The target is an aspartyl protease family protein from a Candidatus Rokubacteria bacterium.

Target sequence: MGQFSIKLRIWPAHTPEKGQQLEFLVDTGAAYTVVPRSILDAIGCLPSTKRTVVLPDGREEIWDLTYIVMALGGEEAPTPCLMGPSNGLTLLGAVTLEQFGLGVDPLHRRLVPVRAPIA

Starting nanobody, numbered sequentially along the chain: EVQLVESGGGLVQTGDSLRLSCAASGSIYDDAAMAWFRQAPGKQRELVARVYLESVIKYADFAKVRFTISRDTAKQTVYLQMSSLRPEDTAVYYCAVIEARRTYWGQGTQVTVSS

Modelled complex:
């Protein structure tokens, strides 16, 4: 399955004028959205809590988690965001996609609407 | 600064088809939606359809069978193909670019469907 990217704006909730457009890699394996710490520091996003992450080699680390506001489809929503390595990837994770009612069509490398099941 | 120009409206008969187009000048964010709204006399403006992320589409219930929204991203243009038009579709149709914190509107194009 191929990965693909989309350009989305993010900002800190209290300072939307500091927002940036970033290119997010949509990865079916990422639970949380990840943004390099250098970017989050530059726009003033402070750590809120921590999460244990599992690296590709199976090691566990504790990374800071913050919250950003993301613009998508003419809407905006706060979303949890791991503060990743400053030279690392910018990833769009499953939690964020579900908040916007979206899933991934890996065959056509695009985002598609999904229905939210109840019960 | 974004400016929107609609075209394609007019007077048609019940059962006819009509294709609206709207071109945006200026830069719009990739995360924005492009949309069509309509406003009939004495009614509030209502969503007809919107599209974002190239292919994520939402239709109003009245539109989802008879109308098709599409876009040409290279031209920053959105289209509304309307089929099986009815007199209740008579309205001014507005193009919109919806950003999370700002909406741009066109001047509107009149669609009139006679019986």
């Amino acid at each position: 399955m191929g990965q693909f990217s989309i350009k989305l704006r993010i900002w800190p909730a209290h300072t939307p004028e500091k927002g940036q457009q970033l290119e997010f890699l949509v990865d079916t394996g990422a639970a949380y959205t990840v943004v390099p710490r250098s970017i989050l520091d530059a726009i003033g996003c402070l750590p809120s809590t921590k999460r244990t992450v599992v690296l590709p080699d199976g090691r566990e680390e504790i990374w800071d988690l913050t919250y950003i506001v993301m613009a998508l489809g003419g809407e905006e929503a706060p979303t949890p965001c791991l503060m990743g390595p400053s030279n690392g990837l910018t990833l769009l994770g499953a939690v964020t996609l579900e908040q916007f009612g979206l899933g991934v069509d890996p065959l056509h490398r695009r985002l598609v609407p999904v229905r939210a099941p109840i019960a | 600064e974004v400016q929107l120009v609609e075209s394609g409206g007019g007077l048609v008969q019940t059962g006819d088809s009509l294709r609206l187009s709207c071109a945006a000048s200026g830069s719009i964010y990739d995360d924005a939606a492009m949309a069509w709204f309509r406003q009939a006399p004495g009614k509030q403006r209502e969503l007809v359809a919107r599209v974002y992320l190239e292919s994520v589409i939402k239709y109003a219930d009245f539109a989802k069978v008879r109308f098709t929204i599409s876009r040409d991203t290279a031209k920053q243009t959105v289209y509304l193909q309307m089929s099986s038009l009815r007199p209740e579709d008579t309205a001014v149709y507005y193009c919109a670019v919806i950003e999370a914190r700002r909406t741009y509107w066109g001047q509107g194009t009149q669609v009139t469907v006679s019986s």

All structures and binding outcomes here are computed predictions, and none has been measured in an assay.

## Step 1: R50→N and Y52→A

In your opinion, do R50→N and Y52→A in the binder's CDR2 push affinity up or down? Sharply down, by prediction.

In the starting design, our first template, R50 forms a salt bridge with target E75 and a hydrogen bond to the backbone of target G73, while Y52 rests against target L72 and G73. The variant has no reliable pose. Losing either the charge or the ring could be responsible.

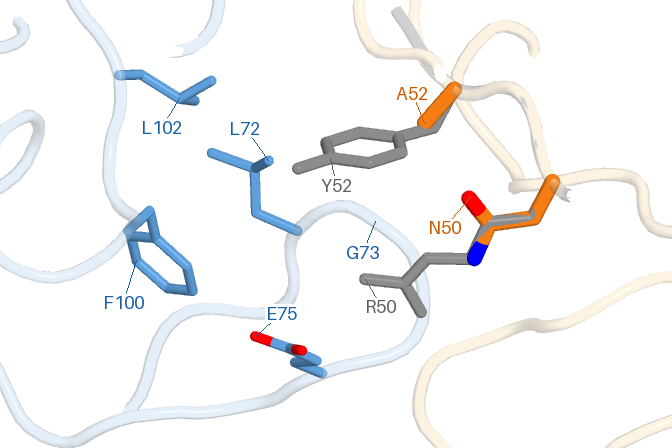
R50→N and Y52→A laid onto the earlier pose near target L72, G73 and E75, with old side chains gray, new ones orange and target residues blue. These views use one predicted model apiece and draw its polar contacts as dashes; only those that persist from model to model count as bonds in the text.

## Step 2: I98→T

What do you predict I98→T in CDR3 does to target engagement? It probably weakens it greatly.

I98 lies against target G74, where the lack of a side chain leaves the backbone exposed. Threonine is shorter and more polar, so it may cover that surface poorly. The modelled complex becomes uncertain.

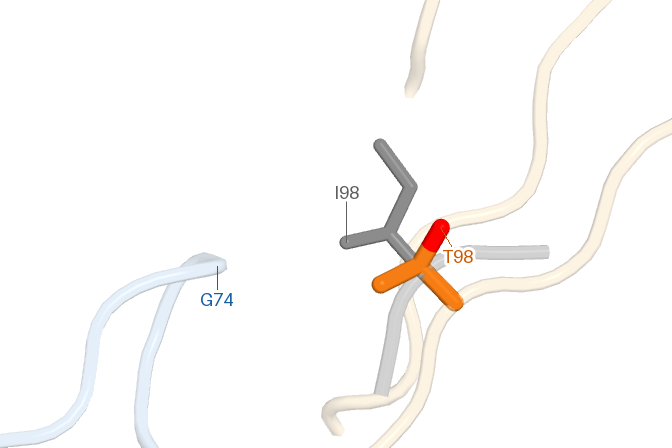
I98→T beside target G74.

## Step 3: L53→I

Does the L53→I variant bind more tightly than the template? No, it is predicted to bind far less tightly.

L53 in CDR2 touches target L72 and L111. Isoleucine is similarly hydrophobic but branches closer to the backbone, which may disturb the fit or the loop's shape. With no dependable pose, the cause stays unclear.

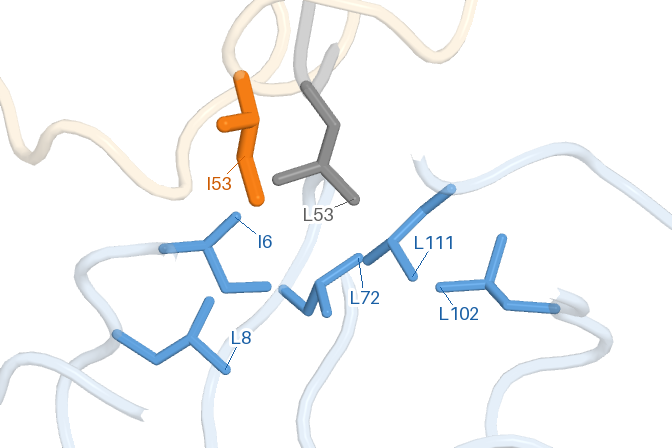
L53→I near target L72 and L111.

## Step 4: R50→K and S55→T

Would you expect R50→K with S55→T to raise or lower affinity? The prediction is that they raise it.

K50 keeps both the salt bridge to target E75 and the hydrogen bond to G73. Also in CDR2, S55 only grazes target R110 and L111, whereas T55, with its extra methyl group, settles against R110. Binder A33 loses contact with G73. Keeping the charge while adding packing plausibly helps, though neither mutation is tested alone. This variant becomes the template.

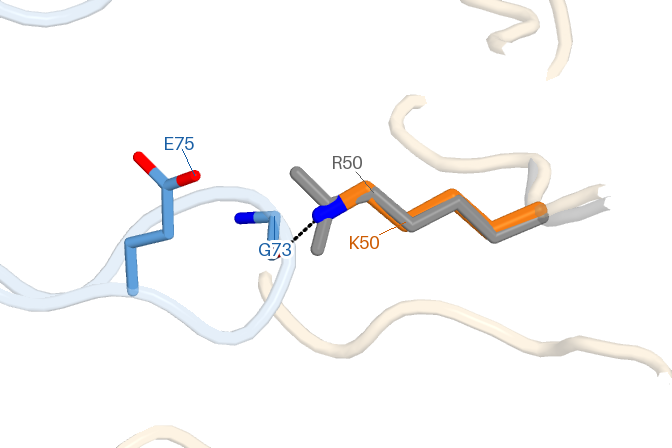
R50→K beside target G73 and E75.

## Step 5: Y29→E and V56→T

What follows for engagement from Y29→E and V56→T? Probably a large loss.

Y29 in CDR1 leans on target R9, and V56 in CDR2 meets target L102 and P113. Glutamate could in principle pair with R9 but gives up the ring's broad surface, while threonine brings a hydroxyl to a nonpolar patch. Either might explain why no convincing complex emerges.

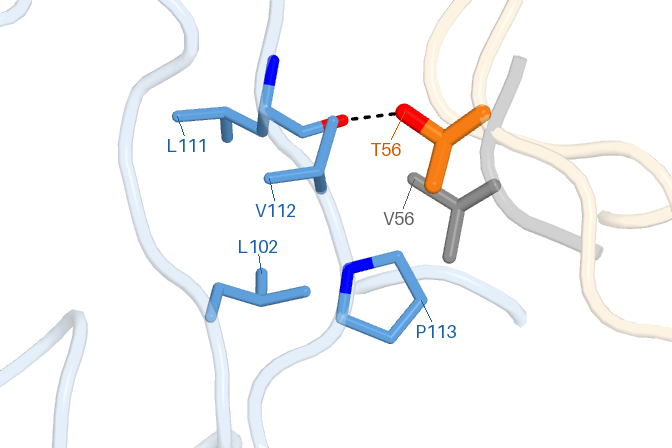
V56→T near target L102, L111 and P113.

## Step 6: Y29→D and A100→E

Is binding tighter with Y29→D and A100→E? No, it is expected to be much weaker.

Y29 again gives up its ring beside target R9. A100 in CDR3 touches target A71, and a glutamate there would sit near the acidic E75 and E76 of the target. Repulsion is plausible, but the pose is uncertain and the two effects cannot be separated.

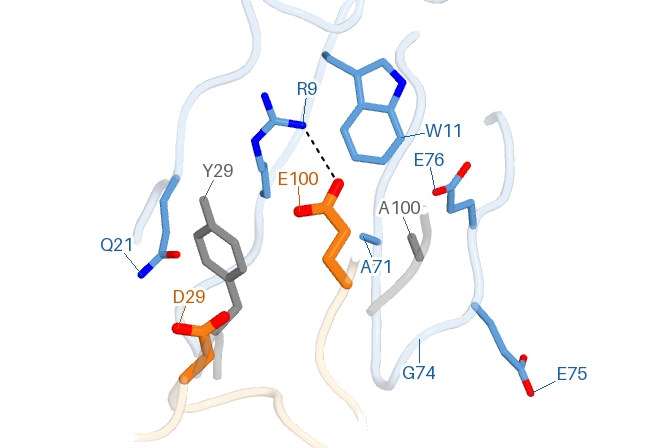
Y29→D and A100→E near target R9, A71, E75 and E76.

## Step 7: D31→S

Which way do you think D31→S moves affinity? Steeply down, in the prediction.

D31 in CDR1 forms a salt bridge with target R9 and a hydrogen bond to its backbone. It also touches target L8 and A71, and its own backbone bonds to those of G73 and G74. Serine lacks the charge and reach, and the variant cannot be placed with confidence. This suggests that the carboxylate anchors the whole network.

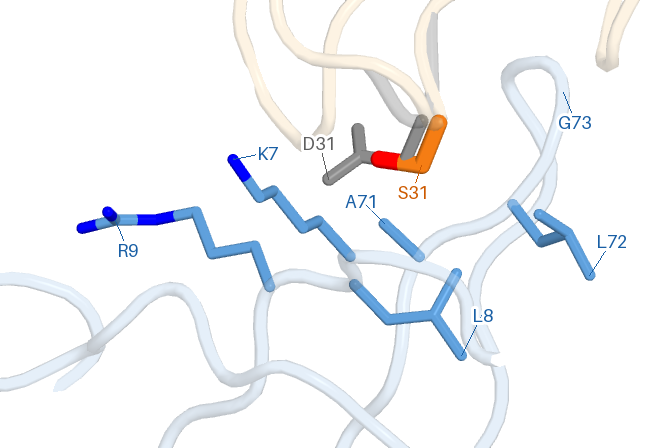
D31→S near target L8, R9, A71 and G73.

## Step 8: Y52→S and A100→I

Can you predict the effect of Y52→S and A100→I on engagement? It is likely to be far weaker.

Serine removes the ring covering target L72 and G73, while isoleucine adds bulk where A100 meets target A71. A gap at one site or crowding at the other could account for the lack of a settled pose.

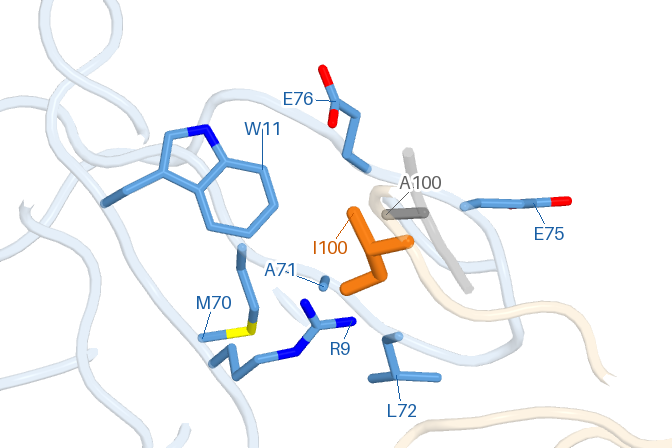
A100→I laid onto the earlier pose near target A71, E75 and E76.

## Step 9: Y52→W

Does Y52→W give tighter binding than the template? Yes, it is predicted to.

Y52 reaches target L72 and G73. The larger tryptophan keeps these and extends to I6, L8 and L111, apparently filling a hydrophobic patch more completely.

The surrounding contacts shift too. Binder T55 and E99 gain hydrogen bonds involving backbone, to target L111 and R9 respectively, and the backbone of A100 bonds to that of target G74. Binder K50 loses its bond to G73, and L53 lets go of L72 and L111. W52 is carried forward into the new template.

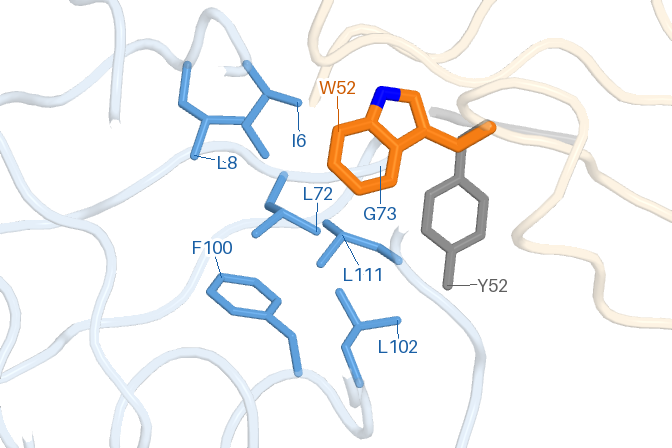
Y52→W among target I6, L8, L72, G73 and L111.

## Step 10: D31→S and R101→Q

Would you say affinity rises or falls with D31→S and R101→Q? Computed affinity falls a long way.

R101 in CDR3 lies against target W11 and P16 and forms a salt bridge with E76. Glutamine removes that charge just as serine removes the one facing target R9, and no trustworthy pose remains. D31→S was damaging alone on the previous template, so this says little about Q101.

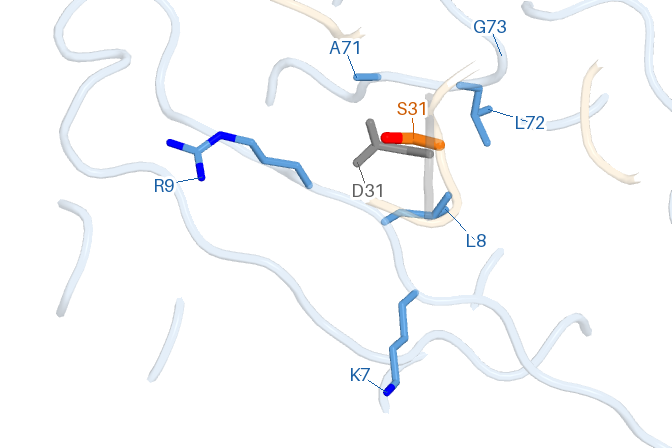
D31→S near target K7, L8, R9 and A71.

## Step 11: I57→Y

What should I57→Y do to engagement? Probably weaken it.

I57 in CDR2 only brushes target P113, and tyrosine finds no lasting contact. Binder L53 regains target L111, but W52 loses I6, L8 and L72. The harm seems indirect, with a change at the rim unseating the tryptophan.

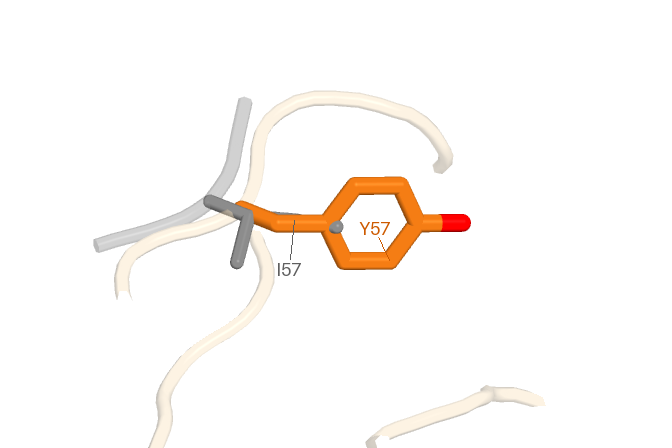
I57→Y, with no target residue close enough to be drawn.

## Step 12: R101→W

Does the R101→W variant hold the target more tightly? No, far less tightly, as modelled.

Tryptophan still meets target W11 and P16 but cannot form the salt bridge with E76. The backbone hydrogen bonds from binder E99 to target R9 and from A100 to G74 also vanish, although A33 regains G73. Packing alone appears insufficient here, and arginine's charge may help hold CDR3 in place.

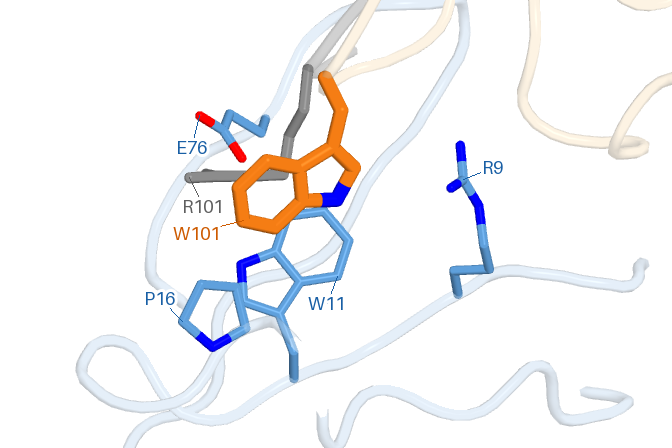
R101→W near target W11, P16 and E76.

## Step 13: W52→F and A100→L

What is your view of W52→F with A100→L: affinity up or down? Predicted affinity is well down.

Phenylalanine keeps target L72 and G73 but no longer reaches I6, L8 or L111, the last of which binder L53 picks up. L100 trades alanine's contact with target E75 and backbone bond to G74 for contacts with W11 and E76. Binder R101 loses W11 and P16, perhaps displaced by the leucine, and E99 loses its bond to target R9. Both mutations may contribute.

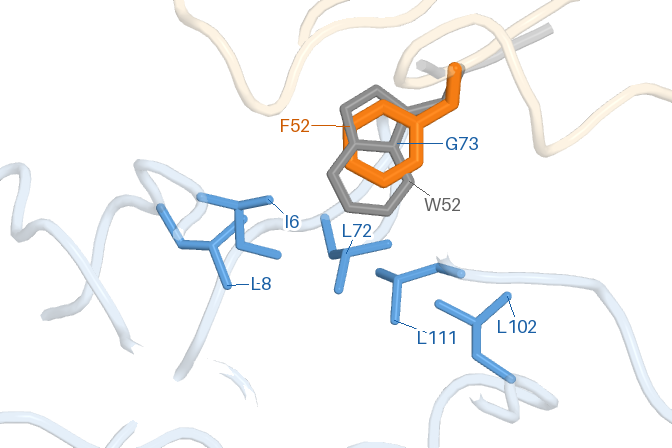
W52→F near target I6, L8, L72 and L111.

## Step 14: D30→G and D31→T

How would you expect engagement to respond to D30→G and D31→T? It probably drops heavily.

Glycine removes the side chain that rests on target K7 and may loosen CDR1. Threonine cannot replace the salt bridge from D31 to target R9. The binder's placement becomes doubtful, as it did with serine at 31, and the share due to G30 is unknown.

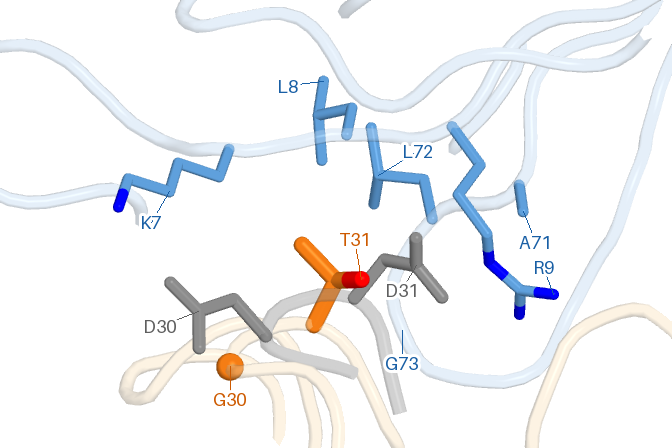
D30→G and D31→T laid onto the earlier pose near target K7, L8 and R9.

## Step 15: D31→E and R101→Y

Do D31→E and R101→Y tighten binding relative to the template? No, the prediction is much looser binding.

Glutamate keeps the charge facing target R9 but may be too long for aspartate's close network. Tyrosine might cover target W11 and P16 but cannot form a salt bridge with E76. No credible pose results, and since the change at 101 could suffice, glutamate's own effect is unresolved.

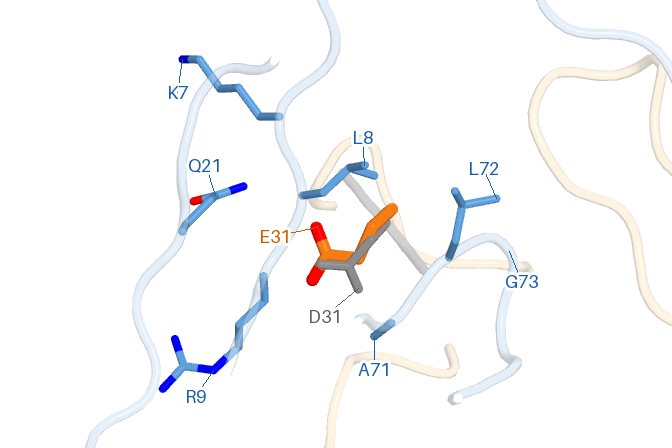
D31→E near target L8, R9, A71 and G73.

## Step 16: D31→N and E99→K

Do you think D31→N and E99→K send affinity up or down? Far down, according to the prediction.

Asparagine has roughly aspartate's shape without its charge. Binder E99 makes a backbone hydrogen bond to target R9, which lysine could in principle retain. Together, however, the mutations remove acidic groups and add a positive charge near that arginine, which may be why the complex is left ill defined.

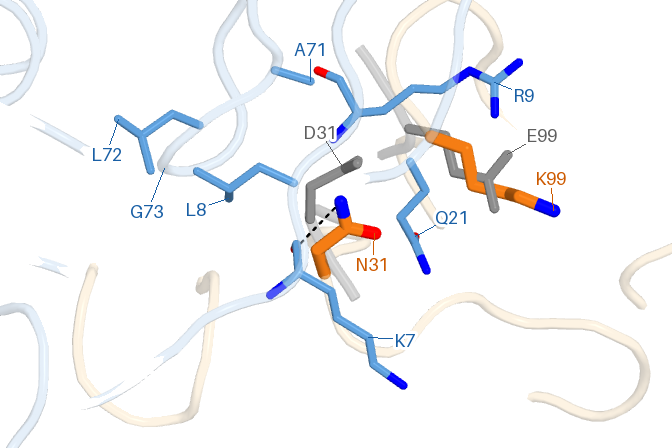
D31→N and E99→K near target K7, R9 and A71.

## Step 17: D30→E and R101→L

What consequence do you foresee from D30→E and R101→L? Probably much weaker engagement.

E30 keeps the contact with target K7 and adds I6. L101 keeps target W11 but loses P16 and the salt bridge to E76. Given the result with R101→W, losing arginine is the likelier cause, although E30 is not tested alone.

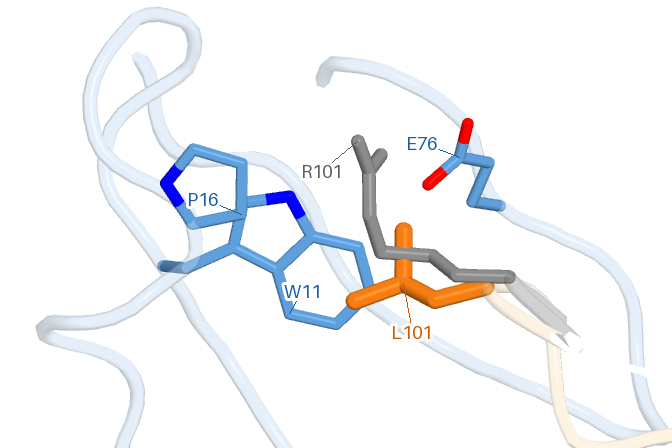
R101→L near target W11, P16 and E76.

## Step 18: A33→T and V56→Y

With A33→T and V56→Y, does the binder grip more tightly? No, its predicted grip is far weaker.

A33 in CDR1 sits at the edge of contact with target G73 and G74, and V56 now nestles against target L102 and L111. Both replacements are larger, so crowding at either site is possible, but the pose is too uncertain to tell.

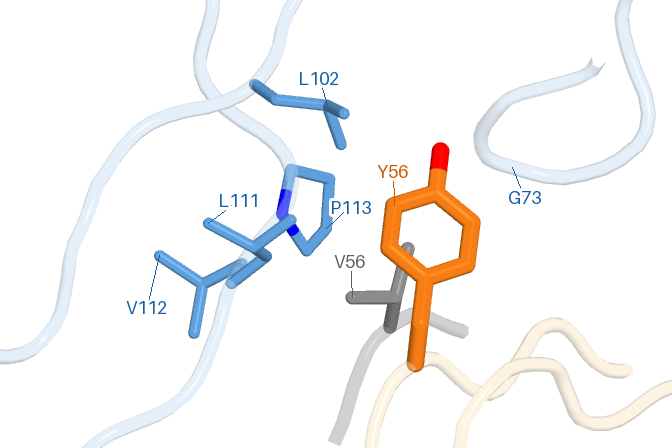
V56→Y near target L102, L111 and P113.

## What the predictions favor

The best design is the template from step 9, carrying R50→K, Y52→W and S55→T. It has a confidently modelled interface and is predicted to bind far better than the starting nanobody.

Final sequence: EVQLVESGGGLVQTGDSLRLSCAASGSIYDDAAMAWFRQAPGKQRELVAKVWLETVIKYADFAKVRFTISRDTAKQTVYLQMSSLRPEDTAVYYCAVIEARRTYWGQGTQVTVSS

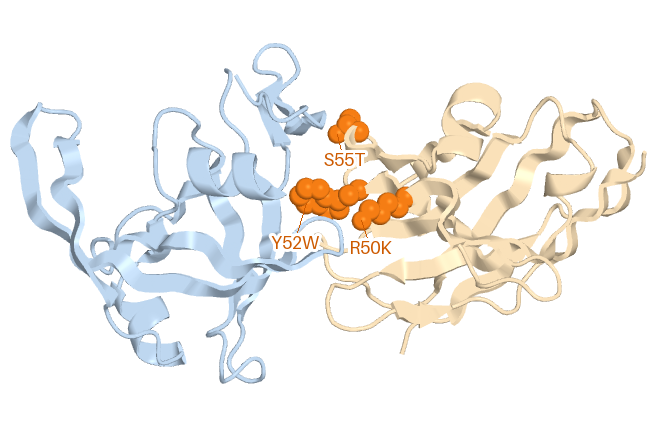
The whole final complex, with the target pale blue, the binder pale orange and the side chains that differ from the start as orange spheres.

The predictions favor a large aromatic side chain at binder position 52, where tryptophan spans target I6, L8, L72, G73 and L111. Around it, they favor complementary charges: D31 for target R9, K50 for E75, and R101 for E76, with that arginine also covering W11 and P16. Single mutations directly support the choices at 31, 52 and 101.

The target's exposed backbone at G73 and G74 appears to suit a close approach, with backbone hydrogen bonds from binder D31 and A100 and hydrophobic cover from I98. On evidence from paired mutations only, the predictions also favor keeping Y29 against target R9, T55 against R110 and L111, a compact nonpolar V56 against L102 and L111, and a small residue at 100.

They argue against removing the charge at 31 or 101, shrinking the ring at 52, or putting a small polar residue at 98. Even L53→I and I57→Y are predicted to weaken binding, so the CDR2 residues around position 52 are best kept as they are in this design.